A lysine on an exposed turn, the residue that carries the lipoyl cofactor in domains of this family, was the landmark of the site. The target came from the bacterial dihydrolipoyllysine-residue acetyltransferase component of the pyruvate dehydrogenase complex, and the binder was an 85-residue helical minibinder. All structures were computed models, and all outcomes were predictions drawn from them, not measurements.

Target sequence: MMVTVKLPKLGELAEMAVLLEWRCAPGDVVVEGQALAEMETDKVTTDLPSPVAGKVVELLAGIDDEMTVGDPLLRIDTA

Starting binder: SAMHSKKAREFRQFLMRKNRSIAKVFRKIERKFDEVLEKEGKEAARKVYEEGKKIFLEEIKKVDEEIGEMILKMFEEVFENLLRQ

Predicted structure:
Amino acid sequence: MMVTVKLPKLGELAEMAVLLEWRCAPGDVVVEGQALAEMETDKVTTDLPSPVAGKVVELLAGIDDEMTVGDPLLRIDTA
Amino acid sequence: SAMHSKKAREFRQFLMRKNRSIAKVFRKIERKFDEVLEKEGKEAARKVYEEGKKIFLEEIKKVDEEIGEMILKMFEEVFENLLRQ
């Protein structure tokens, strides 16, 4: 099953985040809660946790992209 | 490295609150500085810092000249620690 991981709300007031760094790559096997990327808002730098276990298929955003809640980040195959 | 220091993260977050375009300019300088420092050493990285400072100053002047002095000092603090032994 393919899951598109989207940017969640990263705090009470954060409306925009920058993708600073990927912590995974296509082909990687990840577990639920695993840090997939480093995100930065105007208040905090924090890791993006995976919502599911699976295999990373595709990265949909680039380093330094300015993103908002709901923007697609990557695809994970949970099968 | 410049990107991962506590001072740099705080400064980037401050810049993002003030002007996201300025924050982007700063991130580009940080990434270039880190690359050159790793591959070519401190003397080469200092040149990147000096040139980056000129570019950063030009971008700051478009926004507010009075705030620029404070912001320039914060910019310098990020890089000077990494260039010092």

The lysine, target K43, lay in an otherwise largely acidic site. In the starting model, binder helix 1 ran alongside it: R9 and R12 formed salt bridges to target E38 and E40, Q13 and M16 lay against the turn and its neighbors, and R17 reached target D42. On helix 2, R20 touched target M16, while R27 and R31 paired with target D64. Each mutant was compared with the parent sequence, meaning the best design up to that point.

## Mutant 1

M3K/R9A/R20I came out behind in the prediction. Binder M3 had grazed target L20, R9 had paired with target E38, and R20 had rested on target M16. Alanine could not keep the salt bridge, a possible cost, but the mutant had no reliable pose in which to check this.

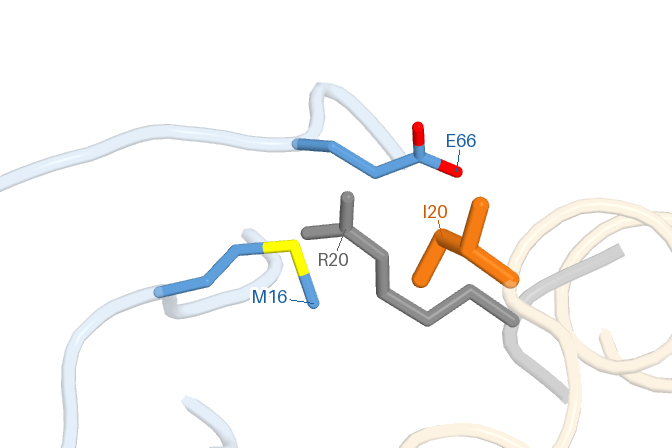
R20I near target M16 and E66, with the old side chain in gray, the new one in orange and target residues in blue. Throughout, dashed lines are the polar contacts of just the one model drawn; the discussion ignores those that don't recur across predictions.

## Mutant 2

H4N/R9A/Q13D/R27Y was predicted to be strongly deleterious, and its placement was uncertain. Binder H4 had only brushed the target, but R9 and R27 had supplied salt bridges. Removing both while putting an aspartate near target E40 and D42 probably spoiled the charge match.

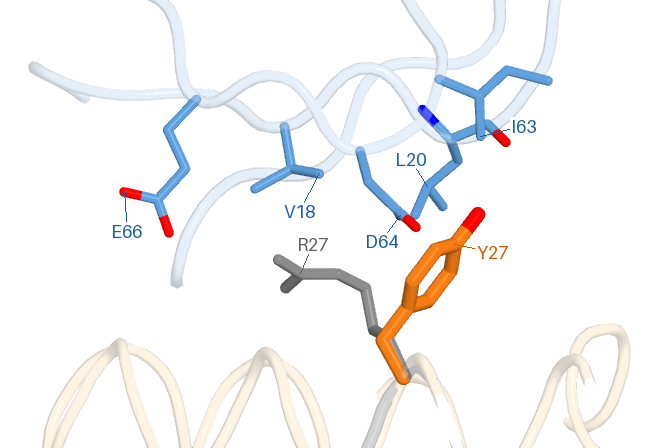
R27Y overlaid on the parent pose, near target V18, D64 and E66.

## Mutant 3

K6E/R17H/R20N/D64G came out ahead in the prediction and became the parent sequence. Binder R17 had hydrogen-bonded to the backbone of target D42, and H17 still bonded to and lay against that residue. N20 gave up the arginine's contact with target M16 for a hydrogen bond to target E66, against which binder K24 now also settled. Binder positions 6 and 64 had no stable contacts. The shorter polar side chains may have fitted more closely, although no edit was isolated.

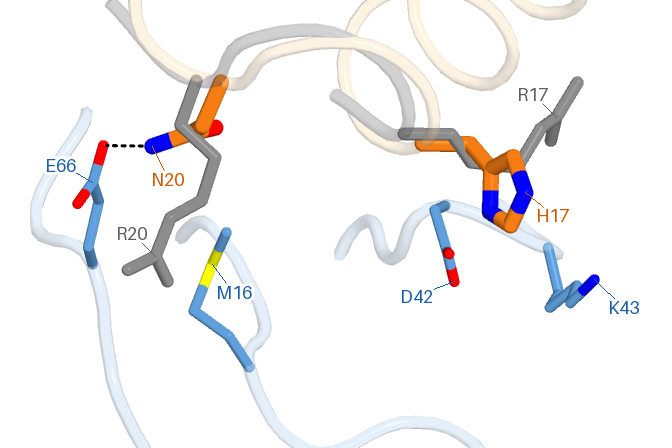
R17H and R20N with target M16, D42, K43 and E66.

## Mutant 4

I55E/I67K/L72F was predicted to be neutral, and the parent sequence was retained. These positions on binder helices 3 and 4 had no lasting contact with the target before or after, consistent with the lack of change.

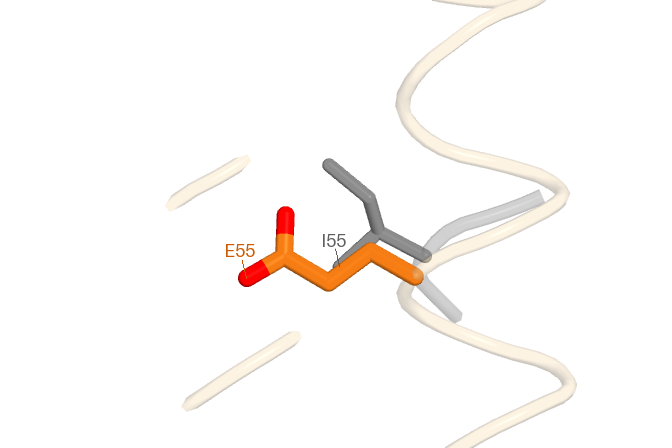
I55E, with no target residue close enough to be drawn.

## Mutant 5

With H17F/N20D/R27F, the design fell far behind in the prediction and had no dependable pose. The phenylalanines could reproduce neither the hydrogen bond from H17 to target D42 nor the salt bridge from R27 to target D64. Aspartate at binder position 20 also replaced a hydrogen-bond donor with a charge likely to repel target E66.

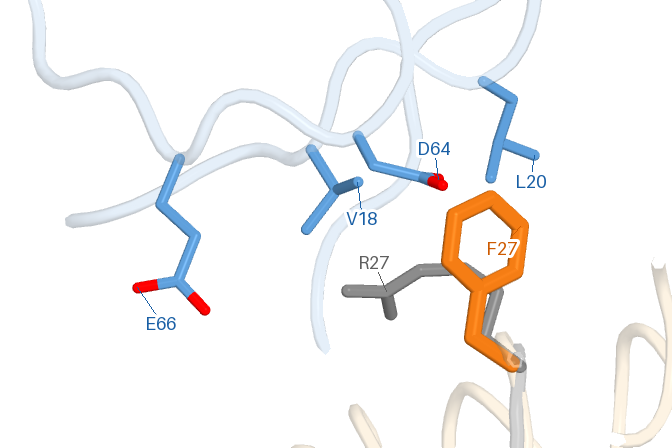
R27F superimposed on the parent pose, beside target V18, L20, D64 and E66.

## Mutant 6

A8S/S21E/E30L was predicted to be beneficial and was carried forward. None of these binder positions touched the target steadily in either model. Elsewhere, binder H4 gained a hydrogen bond to target E38, R9 lost its salt bridge to that residue, and Q13 lost contact with target K43. The effect seemed indirect, and the contacts did not explain it.

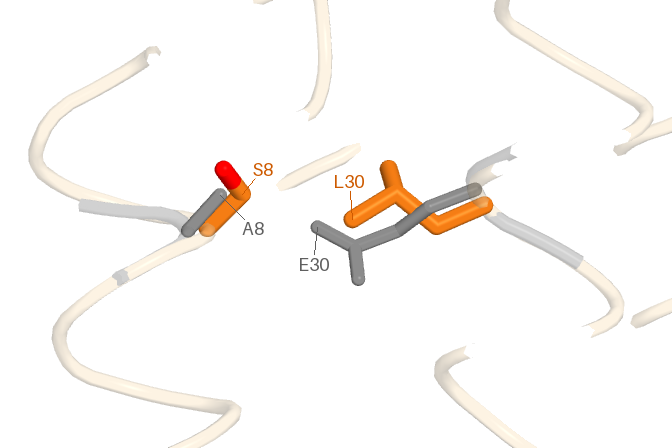
A8S and E30L, with no target residue within drawing range.

## Mutant 7

A23Q/A44G/I67K came out far behind in the prediction. None of the original residues had steady target contacts, and the new Q23 only skimmed target E40. Binder M16 gained contact with target V18, while R9 left target T45. These small shifts hardly accounted for the loss; glycine may have weakened helix 3, or glutamine may have crowded the interface.

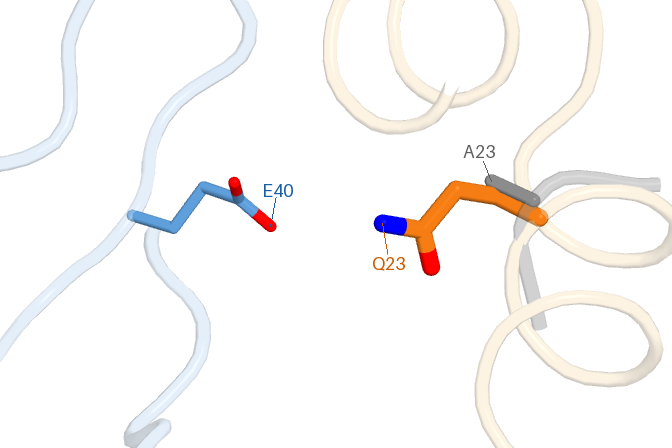
A23Q beside target E40.

## Mutant 8

For M16I/K24R/R27M, the predicted effect was strongly deleterious, with no trustworthy pose. Binder M16 had nestled among target M16, E40, T41 and D42, a fit that branched isoleucine might not copy. K24R kept the charge facing target E66, but R27M removed the one paired with target D64.

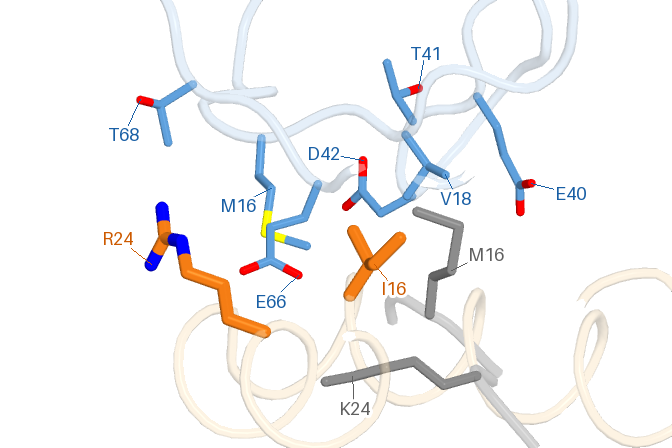
M16I and K24R with target M16, V18, E40, T41, D42 and E66.

## Mutant 9

R12H/N20A/R27A finished far behind in the prediction and could not be placed reliably. In the parent sequence, these residues had bonded to target E40, E66 and D64, respectively. Histidine is shorter than arginine and mostly uncharged, and alanine has no polar side chain, so all of those links were probably weakened or lost.

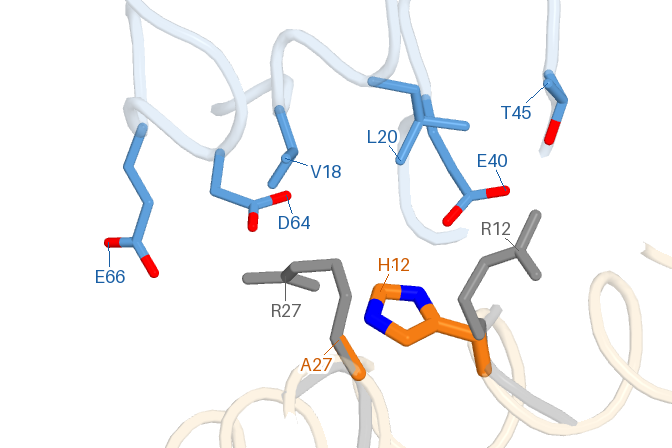
R12H and R27A laid over the parent pose, with target V18, E40, D64 and E66.

## Mutant 10

Q13S/H17E/N20W/R27W was predicted to be highly deleterious, leaving the binding geometry unresolved. Serine was probably too short to cover target E40, D42 and V44 as Q13 had, and E17 put a negative charge where H17 had bonded to target D42. Bulky tryptophans replaced the binder's polar links to target E66 and D64.

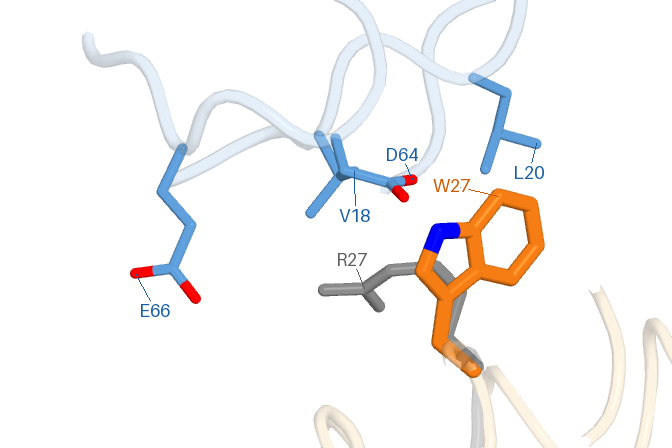
R27W mapped onto the parent pose, near target V18, L20, D64 and E66.

## Mutant 11

The prediction put H4F/R12A/Q13E/M16V far behind, without a convincing pose. The edits removed the groups through which binder H4 and R12 had bonded to target E38 and E40. They also added an acid beside the acidic turn and shortened the methionine lying against it, any of which could have contributed.

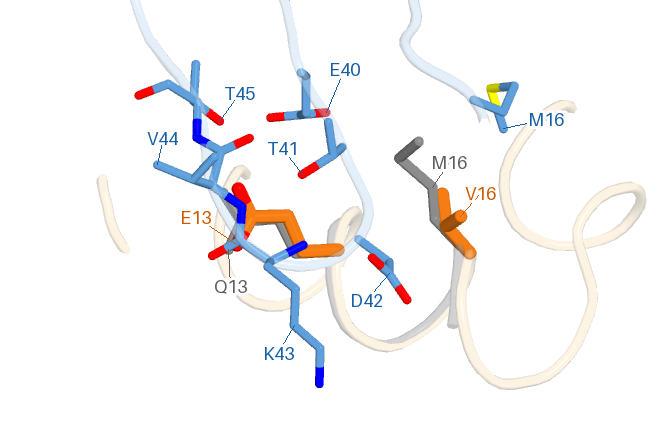
M16V and Q13E overlaid on the parent pose, with target M16 and E40 through T45.

## Mutant 12

Q13H/I60L/L72F came out ahead in the prediction and became the parent sequence. Binder H13 kept the glutamine's hydrogen bond to target T45 and its packing against E40, D42 and V44, and added contact with target K43. A flat, polar ring plausibly covered the turn better while still bonding. Binder L60 and F72 had no steady target contacts, though they may have helped through the fold.

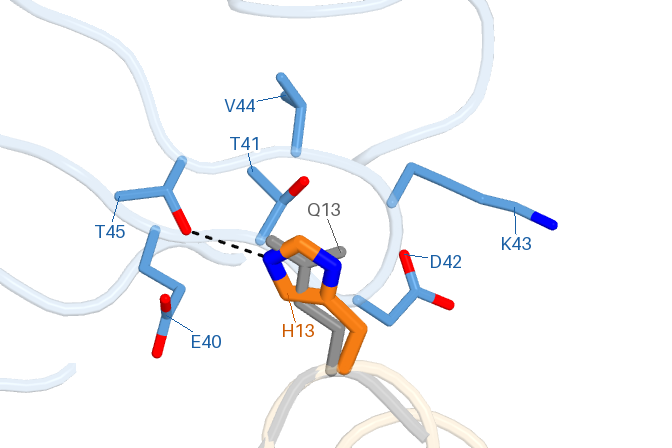
Q13H against target E40 through T45.

## Mutant 13

H4Y/H13L/N20K was predicted to be severely deleterious, and no pose was well supported. Leucine could not keep the hydrogen bond from H13 to target T45. Tyrosine and lysine can donate hydrogen bonds, but may have been too long to meet target E38 and E66 as H4 and N20 had.

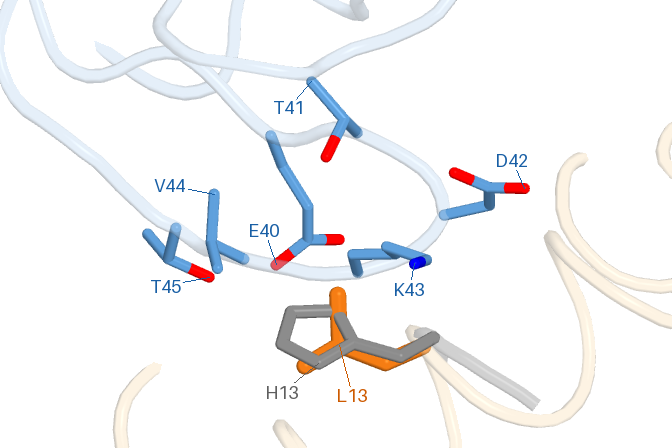
H13L beside target E40, D42, K43, V44 and T45.

## Mutant 14

N20S/K24E/R27V landed far behind in the prediction, its position on the target unclear. Binder N20 and K24 had both met target E66, which serine might not reach and glutamate would likely repel. Valine offered a nonpolar surface for target V18 but lacked the charge R27 had presented to target D64.

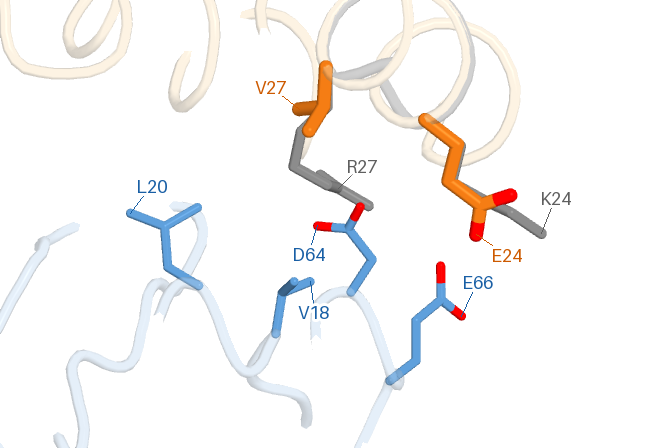
R27V and K24E placed on the parent pose, with target V18, L20, D64 and E66.

## Mutant 15

The edits H4L/N20M/R31E were predicted to be strongly deleterious and gave no credible pose. Binder R31 had hydrogen-bonded to the backbone of target L20 and paired with target D64; glutamate could do neither. The other edits put nonpolar side chains in place of the hydrogen-bond partners of target E38 and E66.

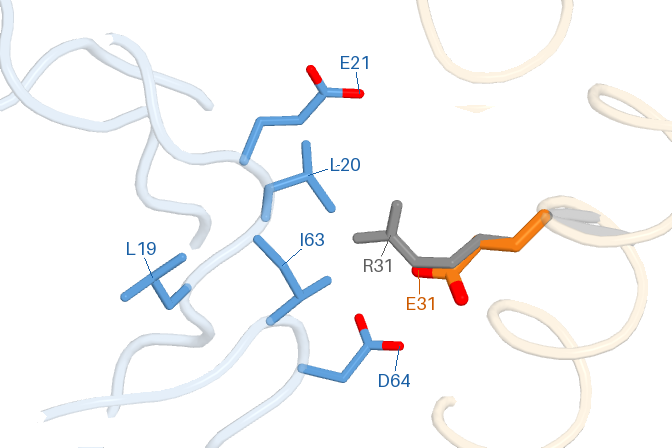
R31E superimposed on the parent pose, near target L20, E21 and D64.

## Mutant 16

M3A/R9K/R27K came out far behind in the prediction, again with uncertain placement. Binder M3 had leaned on target L20, R9 on target T45, and R27 on target V18 while pairing with D64. Since the lysines preserved charge, the loss suggested that arginine's reach and flat tip, the methionine's packing, or both mattered.

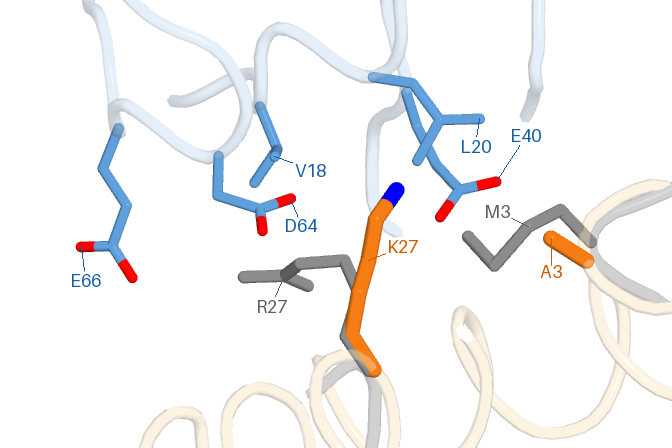
R27K and M3A laid over the parent pose, with target V18, L20, E40 and D64.

## Mutant 17

R12N/N20S/R31F was predicted to be heavily deleterious and lacked a reliable pose. It removed the binder's salt bridges from R12 to target E40 and from R31 to target D64, and shortened the partner of target E66. Phenylalanine also had no donor for the backbone of target L20.

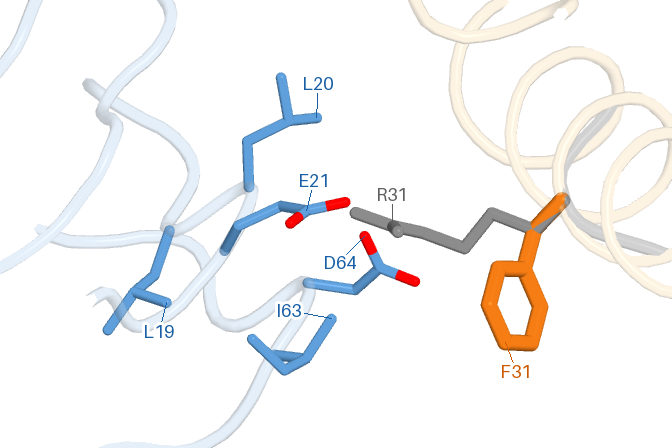
R31F mapped onto the parent pose, beside target L20, E21 and D64.

## Mutant 18

H13Q/H17R/N20R/I67K came out behind in the prediction and was not kept. Restoring the starting residues at binder positions 13, 17 and 20 brought back their earlier contacts: Q13 missed target K43, R17 bonded to the backbone of target D42, and R20 lay on target M16 instead of bonding to E66. Binder R27 gained a salt bridge to target E66, while R9 left target T45. This supported the two histidines and the asparagine as a set, although I67K, away from the interface, could also have contributed.

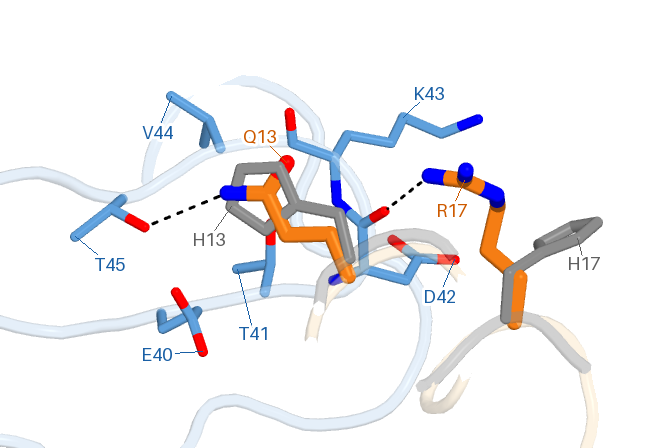
H13Q and H17R with target E40 through T45.

## The resulting design

The best design was mutant 12, which also carried the edits of mutants 3 and 6. It came out far ahead of the starting binder in the prediction, with a confidently modeled interface.

Final binder: SAMHSEKSREFRHFLMHKNNEIAKVFRKILRKFDEVLEKEGKEAARKVYEEGKKIFLEELKKVGEEIGEMIFKMFEEVFENLLRQ

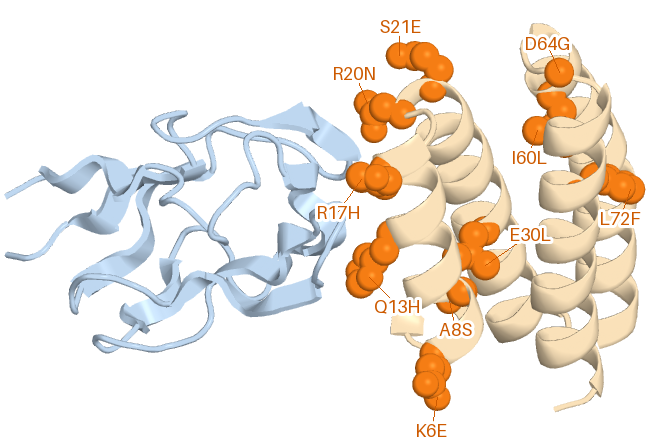
The final complex, with the target in pale blue, the binder in pale orange and side chains that differ from the start as orange spheres.

Because edits always came in groups, preferences at individual positions remained inferences. On binder helix 1, the predictions favored arginine at 12 for target E40, flexible methionine at 16 against target M16 and the turn, and histidines at 13 and 17 to pack there while bonding to target T45 and D42. Binder M3, H4 and R9 extended this face to target L20, E38 and T45. On helix 2, they favored asparagine at 20 and lysine at 24 for target E66, and arginines at 27 and 31 to pair with target D64 while meeting V18 and the L20 backbone.

The predictions disfavored acids facing the target's carboxylates, nonpolar or bulky replacements for hydrogen-bonding residues, and branched residues at binder position 16. Every mutant that replaced R12, R27 or R31 fell far behind, even with lysine at 27. Overall, the models favored long positive side chains for target E40 and D64, with compact hydrogen-bond donors fitted between them.